# Editing an antibody Fv against a bacterial PIN domain protein

The target is a bacterial PIN domain-containing protein. Its site is mostly helical, combining a lysine-rich stretch, several aromatic and aliphatic side chains, and a helix that carries acidic residues and an arginine.

Target sequence: MQNVALIDSGPVVALFNTNDRFHKSTYKFIKSYKGSLFSSWPVVTEVVYLLSFSIDAQSDFLEWIERGSIQILDIQLEDLRYIKTRMKKYSDLSMDLADASLMCIAERQGIERIISIDSDFSIYKTLKGKFLQNLLKV

Starting Fv: VH: EVTLKESGPALVKPTQTLTLTCTFSGFSVSRSTGEAGWIRQPPGKALEWLANIEVVDDKYYNPSLKNRLTISKDTSKNQVVLTMTNMDPVDTATYYCARYTLADDVVWGQGTMVTVSS VL: DIQMTQSPSSLSASVGDRVTITCLASEDLGNRLAWYQQKPGKAPKLLIYAADRLASGVPSRFSGSGSGTDYTLTISSLQPEDFATYYCQQYVSIVWTFGGGTKVEIK

Predicted starting complex, target first:
């Protein structure tokens, strides 16, 4: 219930890449966001890859995590059944491991809110048939 | 290692314009991770925020002083510059620059004392 | 603007005392609150960020607590080097504001 949300790779890349077209809007949103943020290690890996143009950008992102700005949650072996099923269900949208890991965490932690630039989260449903509420308006 | 150094005149006459420069070392002012700004402290008084500039060049000013302040950055010199017009003896203070990141890290310069008198 | 009310404005304490300083914000800060220590002639030194996280190199006798609008800095056992002025600062808004300061003096 409290002020908790998941965060996807898109907004995080936008935060740490000044050339991203969503940099300014995402930066202002995150600065004003007063709740807790959660993500997954697959998302972290994807962000580090997408920031490969700059070791400084990668380092700033990892520092952001290290100082506690978001909490990174693990995916366990028991979660792979869920993840494979969801990636297959949404294969037409090319749901990747990062997206599936966020949906997994949403189910496991009861998190109903997400920060994402990608419209695909308006299509992904939980097992109870609900959408995550996307807090980011771009 | 990030360091900031303020430079500018130690003495300014009333009505003159003050220009202060904050030079960054170990960090590029064009990086995406935060904002830089200026804070002052009159002798024996509390800290007073003056202005901030975000990485994307949005600028924010203390409302009570906004008509007197201009903040800018010079990415080629790795500097943030504050200009304050119509200086008055009440503006005598130590002026600090600071940098904040999205990771809640903060670095302050050592400060530069500016005295405003005839 | 977010207003920051810091109390007390000054206090006298002895070495070994537990000291608490409070900071009240006019609106929810989402834990984006910092505490600084400042000694005469020096720049402020960051003690606590994100309301309760200890900055690098800061002794563990310093701690921060609180949420929403109410925040507290605690020094569990005051040391001679802790006699200084302390400031809270919000950084949730792009317009930064500082508390008025608390001067901690030797009794």
């Amino acid at each position: 219930m409290q002020n908790v949300a998941l965060i996807d790779s898109g907004p995080v890349v936008a935060l740490f890449n000044t050339n991203d077209r969503f940099h300014k809007s995402t930066y202002k949103f995150i600065k004003s966001y007063k709740g807790s943020l959660f993500s997954s290690w697959p998302v972290v890996t994807e962000v580090v890859y997408l920031l490969s143009f700059s070791i400084d950008a990668q380092s700033d992102f990892l520092e952001w995590i290290e100082r506690g700005s978001i909490q990174i949650l693990d995916i366990q072996l028991e979660d792979l059944r869920y993840i494979k099923t969801r990636m297959k269900k949404y294969s037409d949208l090319s749901m990747d491991l990062a997206d599936a890991s966020l949906m997994c965490i949403a189910e496991r932690q009861g998190i109903e809110r997400i920060i994402s630039i990608d419209s695909d989260f308006s299509i992904y449903k939980t097992l109870k048939g609900k959408f995550l509420q996307n807090l980011l308006k771009v | 290692e990030v360091t900031l150094k303020e430079s500018g005149p130690a003495l300014v006459k009333p009505t003159q314009t003050l220009t202060l420069t904050c030079t960054f070392s170990g960090f590029s002012v064009s990086r995406s991770t935060g904002e830089a700004g200026w804070i002052r402290q009159p002798p024996g008084k509390a800290l007073e925020w003056l202005a901030n500039i975000e990485v994307v060049d949005d600028k924010y000013y203390n409302p009570s002083l906004k008509n007197r302040l201009t903040i800018s950055k010079d990415t080629s010199k790795n500097q943030v510059v504050l200009t304050m017009t119509n200086m008055d003896p009440v503006d005598t203070a130590t002026y600090y620059c600071a940098r904040y990141t999205l990771a809640d890290d903060v670095v302050w310069g050592q400060g530069t004392m500016v005295t405003v008198s005839s | 603007d977010i207003q920051m009310t810091q109390s007390p404005s000054s206090l006298s304490a002895s070495v070994g005392d537990r000291v608490t300083i409070t900071c009240l914000a006019s609106e929810d800060l989402g834990n984006r609150l910092a505490w600084y220590q400042q000694k005469p002639g020096k720049a402020p030194k960051l003690l606590i960020y994100a309301a309760d996280r200890l900055a690098s190199g800061v002794p563990s006798r310093f701690s921060g607590s609180g949420s929403g609008t109410d925040y507290t800095l605690t020094i569990s056992s005051l040391q001679p080097e802790d006699f200084a002025t302390y400031y809270c600062q919000q950084y949730v808004s792009i317009v930064w504001t500082f508390g008025g300061g608390t001067k901690v003096e030797i009794k």

Numbering is sequential along each chain. Antibody residues are marked heavy or light, and all others belong to the target. Every structure and outcome here is computed, and none has been checked by experiment.

At the start, heavy CDR1 lies against target Phe16 and Asp60, heavy CDR2 follows the helix bearing Lys24, Tyr27 and Lys28, and heavy CDR3 reaches Trp64 and Arg67. Light CDR1 meets the segment from Ile30 to Lys34. This Fv is the first baseline, and any design that improves on the baseline replaces it.

## 1. Light D28S

The light D28S design is predicted to bind worse. In the baseline, light Asp28 of CDR1 rests against target Lys34 and hydrogen bonds to it through the backbone. With serine, the complex cannot be modelled reliably. Removing a negative charge beside a lysine is a plausible cause.

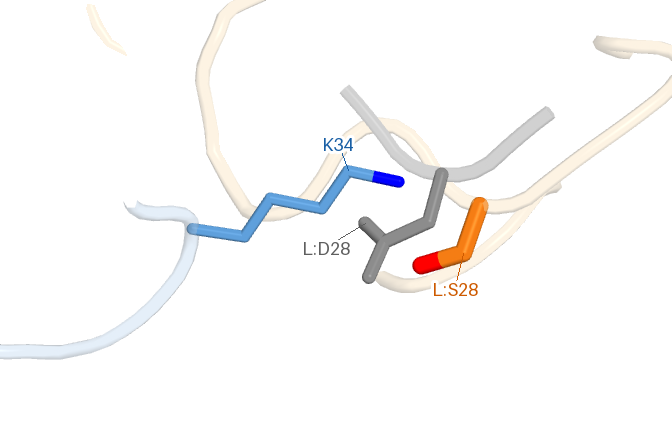
Light D28S is shown beside target Lys34, with the old side chain gray, the new one orange and the target blue. Each close-up shows one of several predicted models, with close polar atoms joined by dashes; only those that persist from model to model count as bonds in the text.

## 2. Heavy S32F and D105T

Together, heavy S32F and D105T are computed to be unfavorable. Heavy Ser32 touches target Phe16 and hydrogen bonds to its backbone, while heavy Asp105 in CDR3 sits near the like charge of Glu63. The edited Fv finds no dependable placement. Phenylalanine may crowd its surroundings, but the two effects cannot be separated.

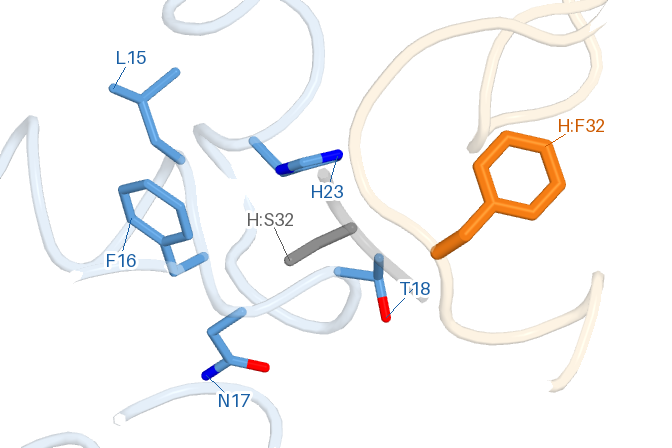
Heavy S32F, laid onto the earlier design's pose, is shown with target Leu15, Phe16, Asn17, Thr18 and His23.

## 3. Heavy D105W and light R32F

With heavy D105W and light R32F, predicted affinity decreases. Light Arg32 donates hydrogen bonds to the target backbone at Ile30, Lys31 and Tyr33, which a phenyl ring cannot do. Tryptophan removes the heavy-chain charge near Glu63 but adds considerable bulk. The resulting structure is uncertain, and either edit could be responsible.

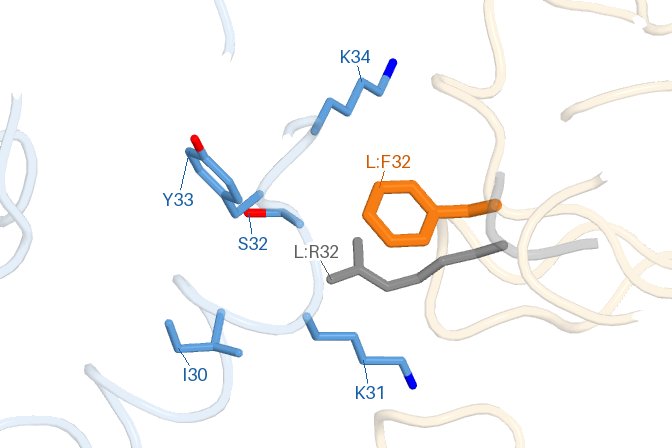
Light R32F is shown with the target segment from Ile30 to Lys34.

## 4. Heavy S32A and A103P

The design carrying heavy S32A and A103P is a poorer predicted binder. Heavy Ala103 nestles against target Glu63, Trp64 and Arg67, with a backbone hydrogen bond to the arginine. Proline restricts backbone geometry and could distort this part of CDR3, while S32A removes a hydroxyl beside Phe16. No trustworthy model emerges to distinguish these possibilities.

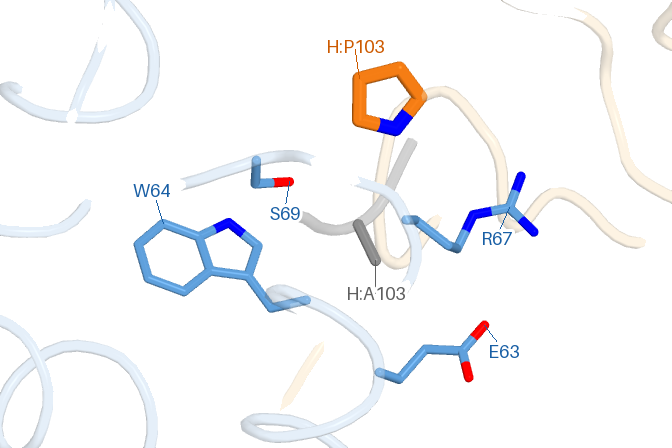
Heavy A103P, laid onto the earlier design's pose, is shown with target Glu63, Trp64, Arg67 and Ser69.

## 5. Heavy S32A

On its own, heavy S32A is predicted to bind better, and it enters the baseline. Alanine keeps the contact with target Phe16 while giving up serine's hydrogen bond. A small nonpolar group may suit this aromatic neighbor better than a hydroxyl does. The result also points to proline as the liability in design 4.

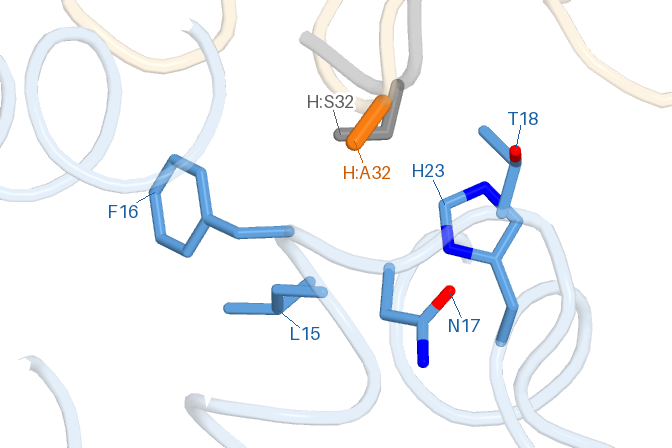
Heavy S32A is shown with target Leu15, Phe16, Asn17, Thr18 and His23.

## 6. Heavy E54D

Heavy E54D increases predicted affinity and is carried forward. In the baseline, heavy Glu54 of CDR2 lies against target Tyr27 and forms a salt bridge with Lys28. Aspartate retains the tyrosine contact but loses the bridge, so the contacts do not explain the gain. The shorter acid may simply be easier to accommodate.

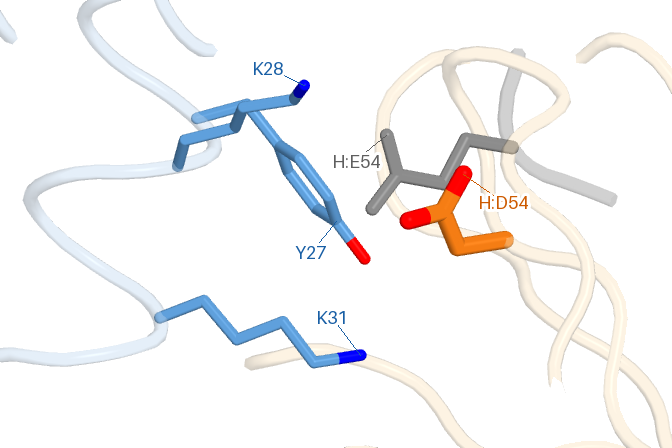
Heavy E54D is shown with target Tyr27, Lys28 and Lys31.

## 7. Heavy D58T

The heavy D58T edit is computed to be unfavorable and is set aside. Heavy Asp58, also in CDR2, forms a salt bridge with target Lys28, whereas neutral threonine only grazes Lys24. Loss of the charge pair is the likely cost, particularly since heavy Asp54 does not pair with Lys28.

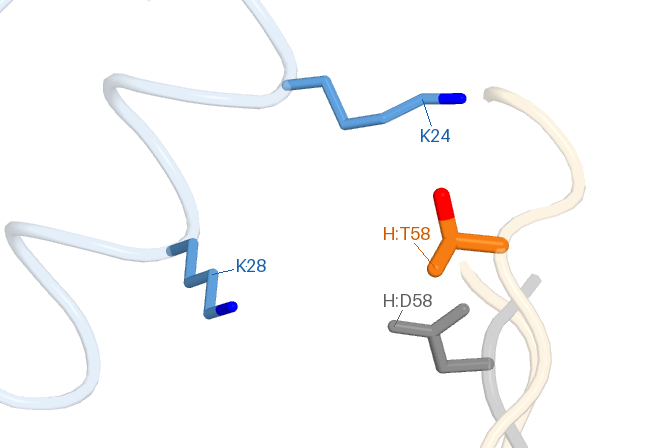
Heavy D58T is shown with target Lys24 and Lys28.

## 8. Heavy A32L and light R32W

Combining heavy A32L with light R32W gives a far poorer predicted binder. Heavy Ala32 makes no persistent contact in this baseline, but light Arg32 still hydrogen bonds to the backbone of Ile30, Lys31 and Tyr33. The new design has no reliable binding geometry. Tryptophan cannot reproduce arginine's array of donors, and leucine may be too large, although neither edit is isolated.

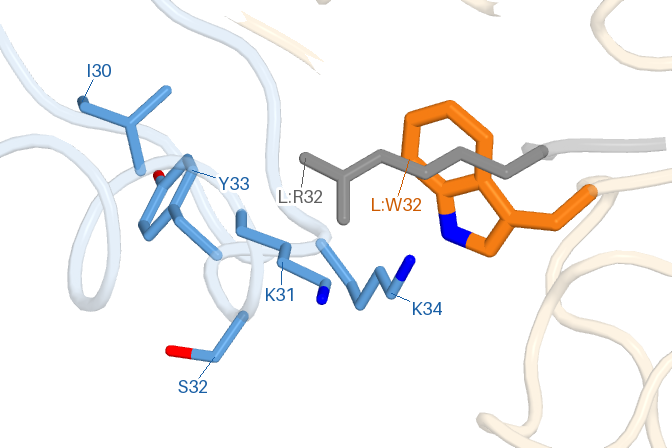
Light R32W is shown with the target segment from Ile30 to Lys34.

## 9. Light G30Y

Light G30Y is computed to be favorable and joins the baseline. Glycine at this CDR1 position scarcely reaches target Lys34, while tyrosine lies against it. An aromatic ring offers a broad surface to lysine's hydrocarbon stem, which may explain the gain.

Other contacts shift too. Light Val92 meets Lys34, and heavy Asp54 gains a salt bridge with Lys31. Light Arg32 and light Arg53 lose hydrogen bonds to the backbones of Ile30 and Arg67, respectively.

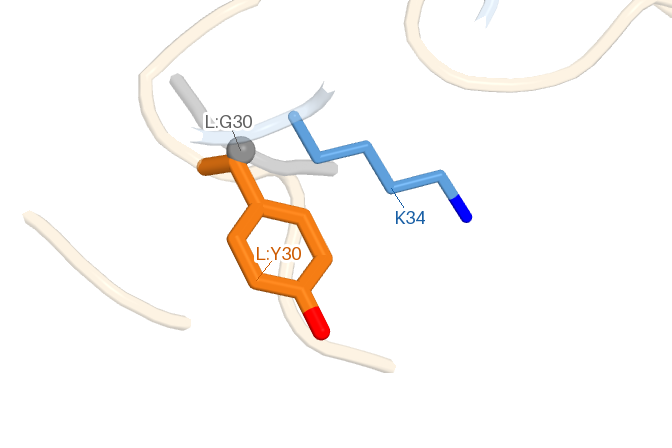
Light G30Y is shown beside target Lys34.

## 10. Heavy G34T and light I94D

With heavy G34T and light I94D, the Fv is a better predicted binder, so both edits are kept. Neither original residue contacts the target consistently. Afterward, heavy Thr34 in CDR1 only brushes Tyr27, and light Asp94 in CDR3 still lacks a steady partner.

New contacts appear elsewhere: heavy Arg31 lies against Asp60, heavy Thr33 meets Leu15, and heavy Tyr60 hydrogen bonds to Lys31. This suggests an indirect effect on loop position, which cannot be assigned to either edit alone.

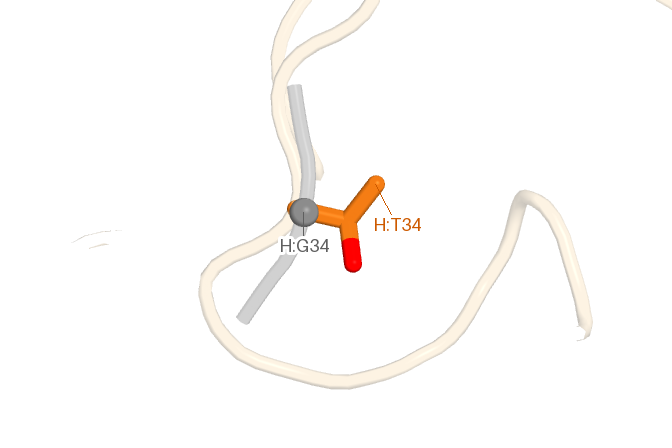
Heavy G34T is shown with no target residue close enough to draw.

## 11. Heavy D104W

Heavy D104W leaves predicted affinity about the same, and the baseline keeps aspartate. Both residues hydrogen bond to target Arg67 through their backbone, which probably explains why such different side chains are tolerated. Heavy Glu35 gains a hydrogen bond to Tyr27, while those from heavy Tyr60 to Lys31, heavy Leu102 to Ser69 and light Arg53 to Arg67, all present in this baseline, disappear.

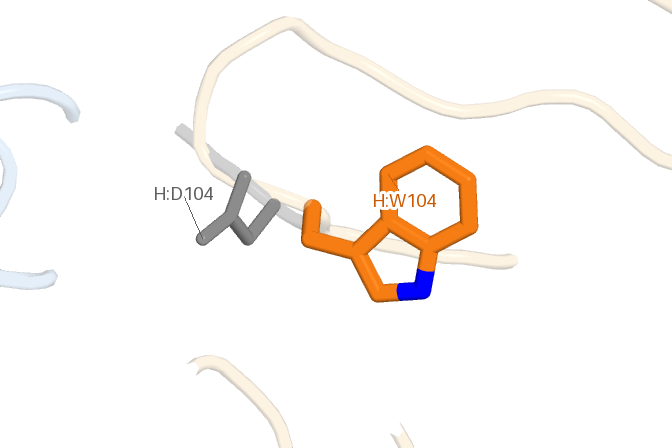
Heavy D104W is shown with no target residue near enough to include.

## 12. Heavy D58W and D105E

The heavy D58W and D105E design is predicted to bind worse. Heavy Trp58 touches target Lys28, as heavy Val56 now does, but the salt bridge is gone. Heavy Glu105 presses against Arg67 and the like-charged Glu63, without the salt bridge to Arg67 that aspartate makes in the baseline. Each edit thus removes a charge pair, and added packing apparently fails to compensate.

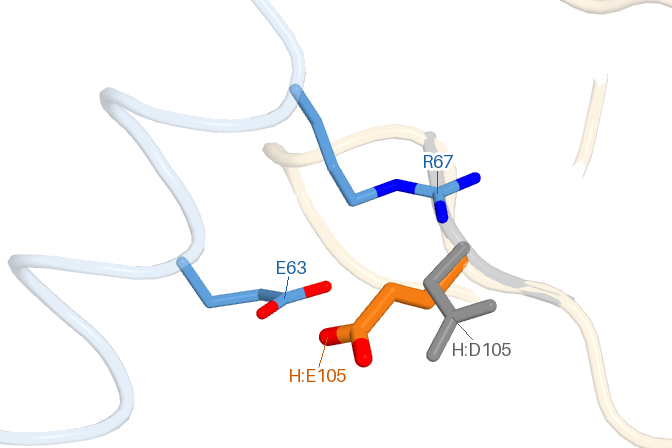
Heavy D105E is shown with target Glu63 and Arg67.

## 13. Heavy A103I

After heavy A103I, predicted affinity decreases. Isoleucine still contacts target Glu63 and Trp64, but loses alanine's packing and backbone hydrogen bond with Arg67. Heavy Leu102 also loses its bond to Ser69, and heavy Arg31 its packing against Asp60. The branched side chain probably displaces CDR3, at a cost that outweighs separating heavy Asp105 from Glu63.

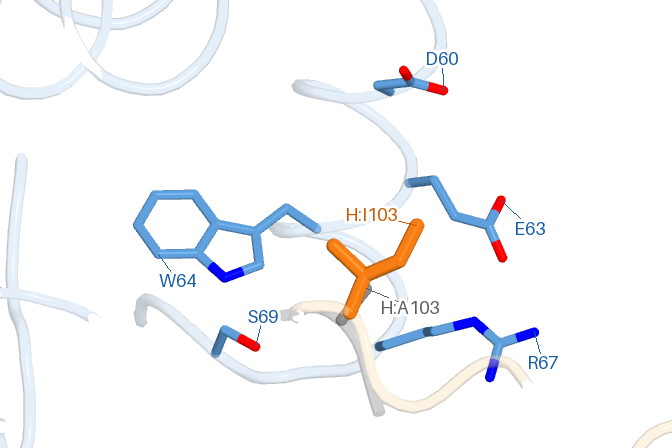
Heavy A103I is shown with target Asp60, Glu63, Trp64, Arg67 and Ser69.

## 14. Heavy V56I

Heavy V56I is computed to be roughly neutral, so valine stays. Heavy Val56 in CDR2 rests on target Lys24 and Tyr27, and isoleucine extends this contact to Lys28. There seems to be room for the extra carbon but little benefit from it.

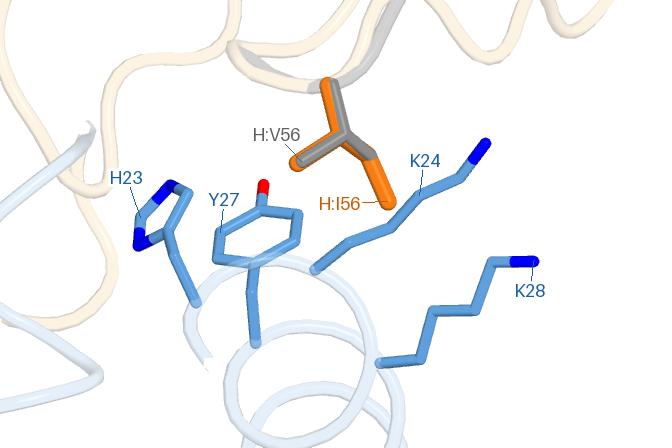
Heavy V56I is shown with target His23, Lys24, Tyr27 and Lys28.

## The final design and what the target wants

Design 10 is the best of the series and is predicted to bind far better than the start, with a confidently modelled interface. It carries heavy S32A, G34T and E54D, plus light G30Y and I94D.

Final Fv: VH: EVTLKESGPALVKPTQTLTLTCTFSGFSVSRATTEAGWIRQPPGKALEWLANIDVVDDKYYNPSLKNRLTISKDTSKNQVVLTMTNMDPVDTATYYCARYTLADDVVWGQGTMVTVSS VL: DIQMTQSPSSLSASVGDRVTITCLASEDLYNRLAWYQQKPGKAPKLLIYAADRLASGVPSRFSGSGSGTDYTLTISSLQPEDFATYYCQQYVSDVWTFGGGTKVEIK

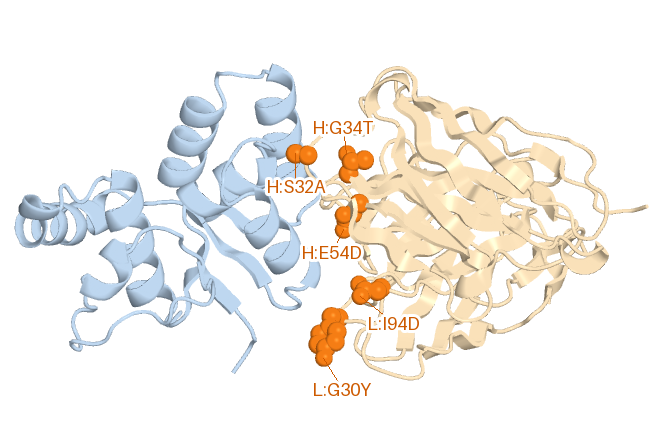
The final complex is shown with the target pale blue, the binder pale orange and side chains that differ from the start as orange spheres.

The predictions favor complementary charges. Heavy Glu35 and Asp54 pair with target Lys31, heavy Asp58 with Lys28, heavy Asp105 with Arg67, and heavy Arg31 with Asp56 and Asp60. Length appears to matter too, since aspartate outperforms glutamate at heavy position 54.

For packing, they favor alanine at heavy position 32, beside Phe16, and at heavy position 103, beside Trp64 and Arg67. Larger groups belong elsewhere: heavy Leu102 covers Leu15 and Tyr27, and light Tyr30 meets Lys34, near the target backbone held by light Arg32. Heavy Thr34 and light Asp94 are supported only as a pair. Heavy positions 56 and 104 accept larger residues without clear gain.

The predictions discourage proline or branched bulk at heavy position 103, and removal of the acids at heavy position 58 and light position 28. With less certainty, because the evidence comes from paired edits, they also discourage large residues at heavy position 32, replacement of heavy Asp105, and aromatic rings in place of light Arg32.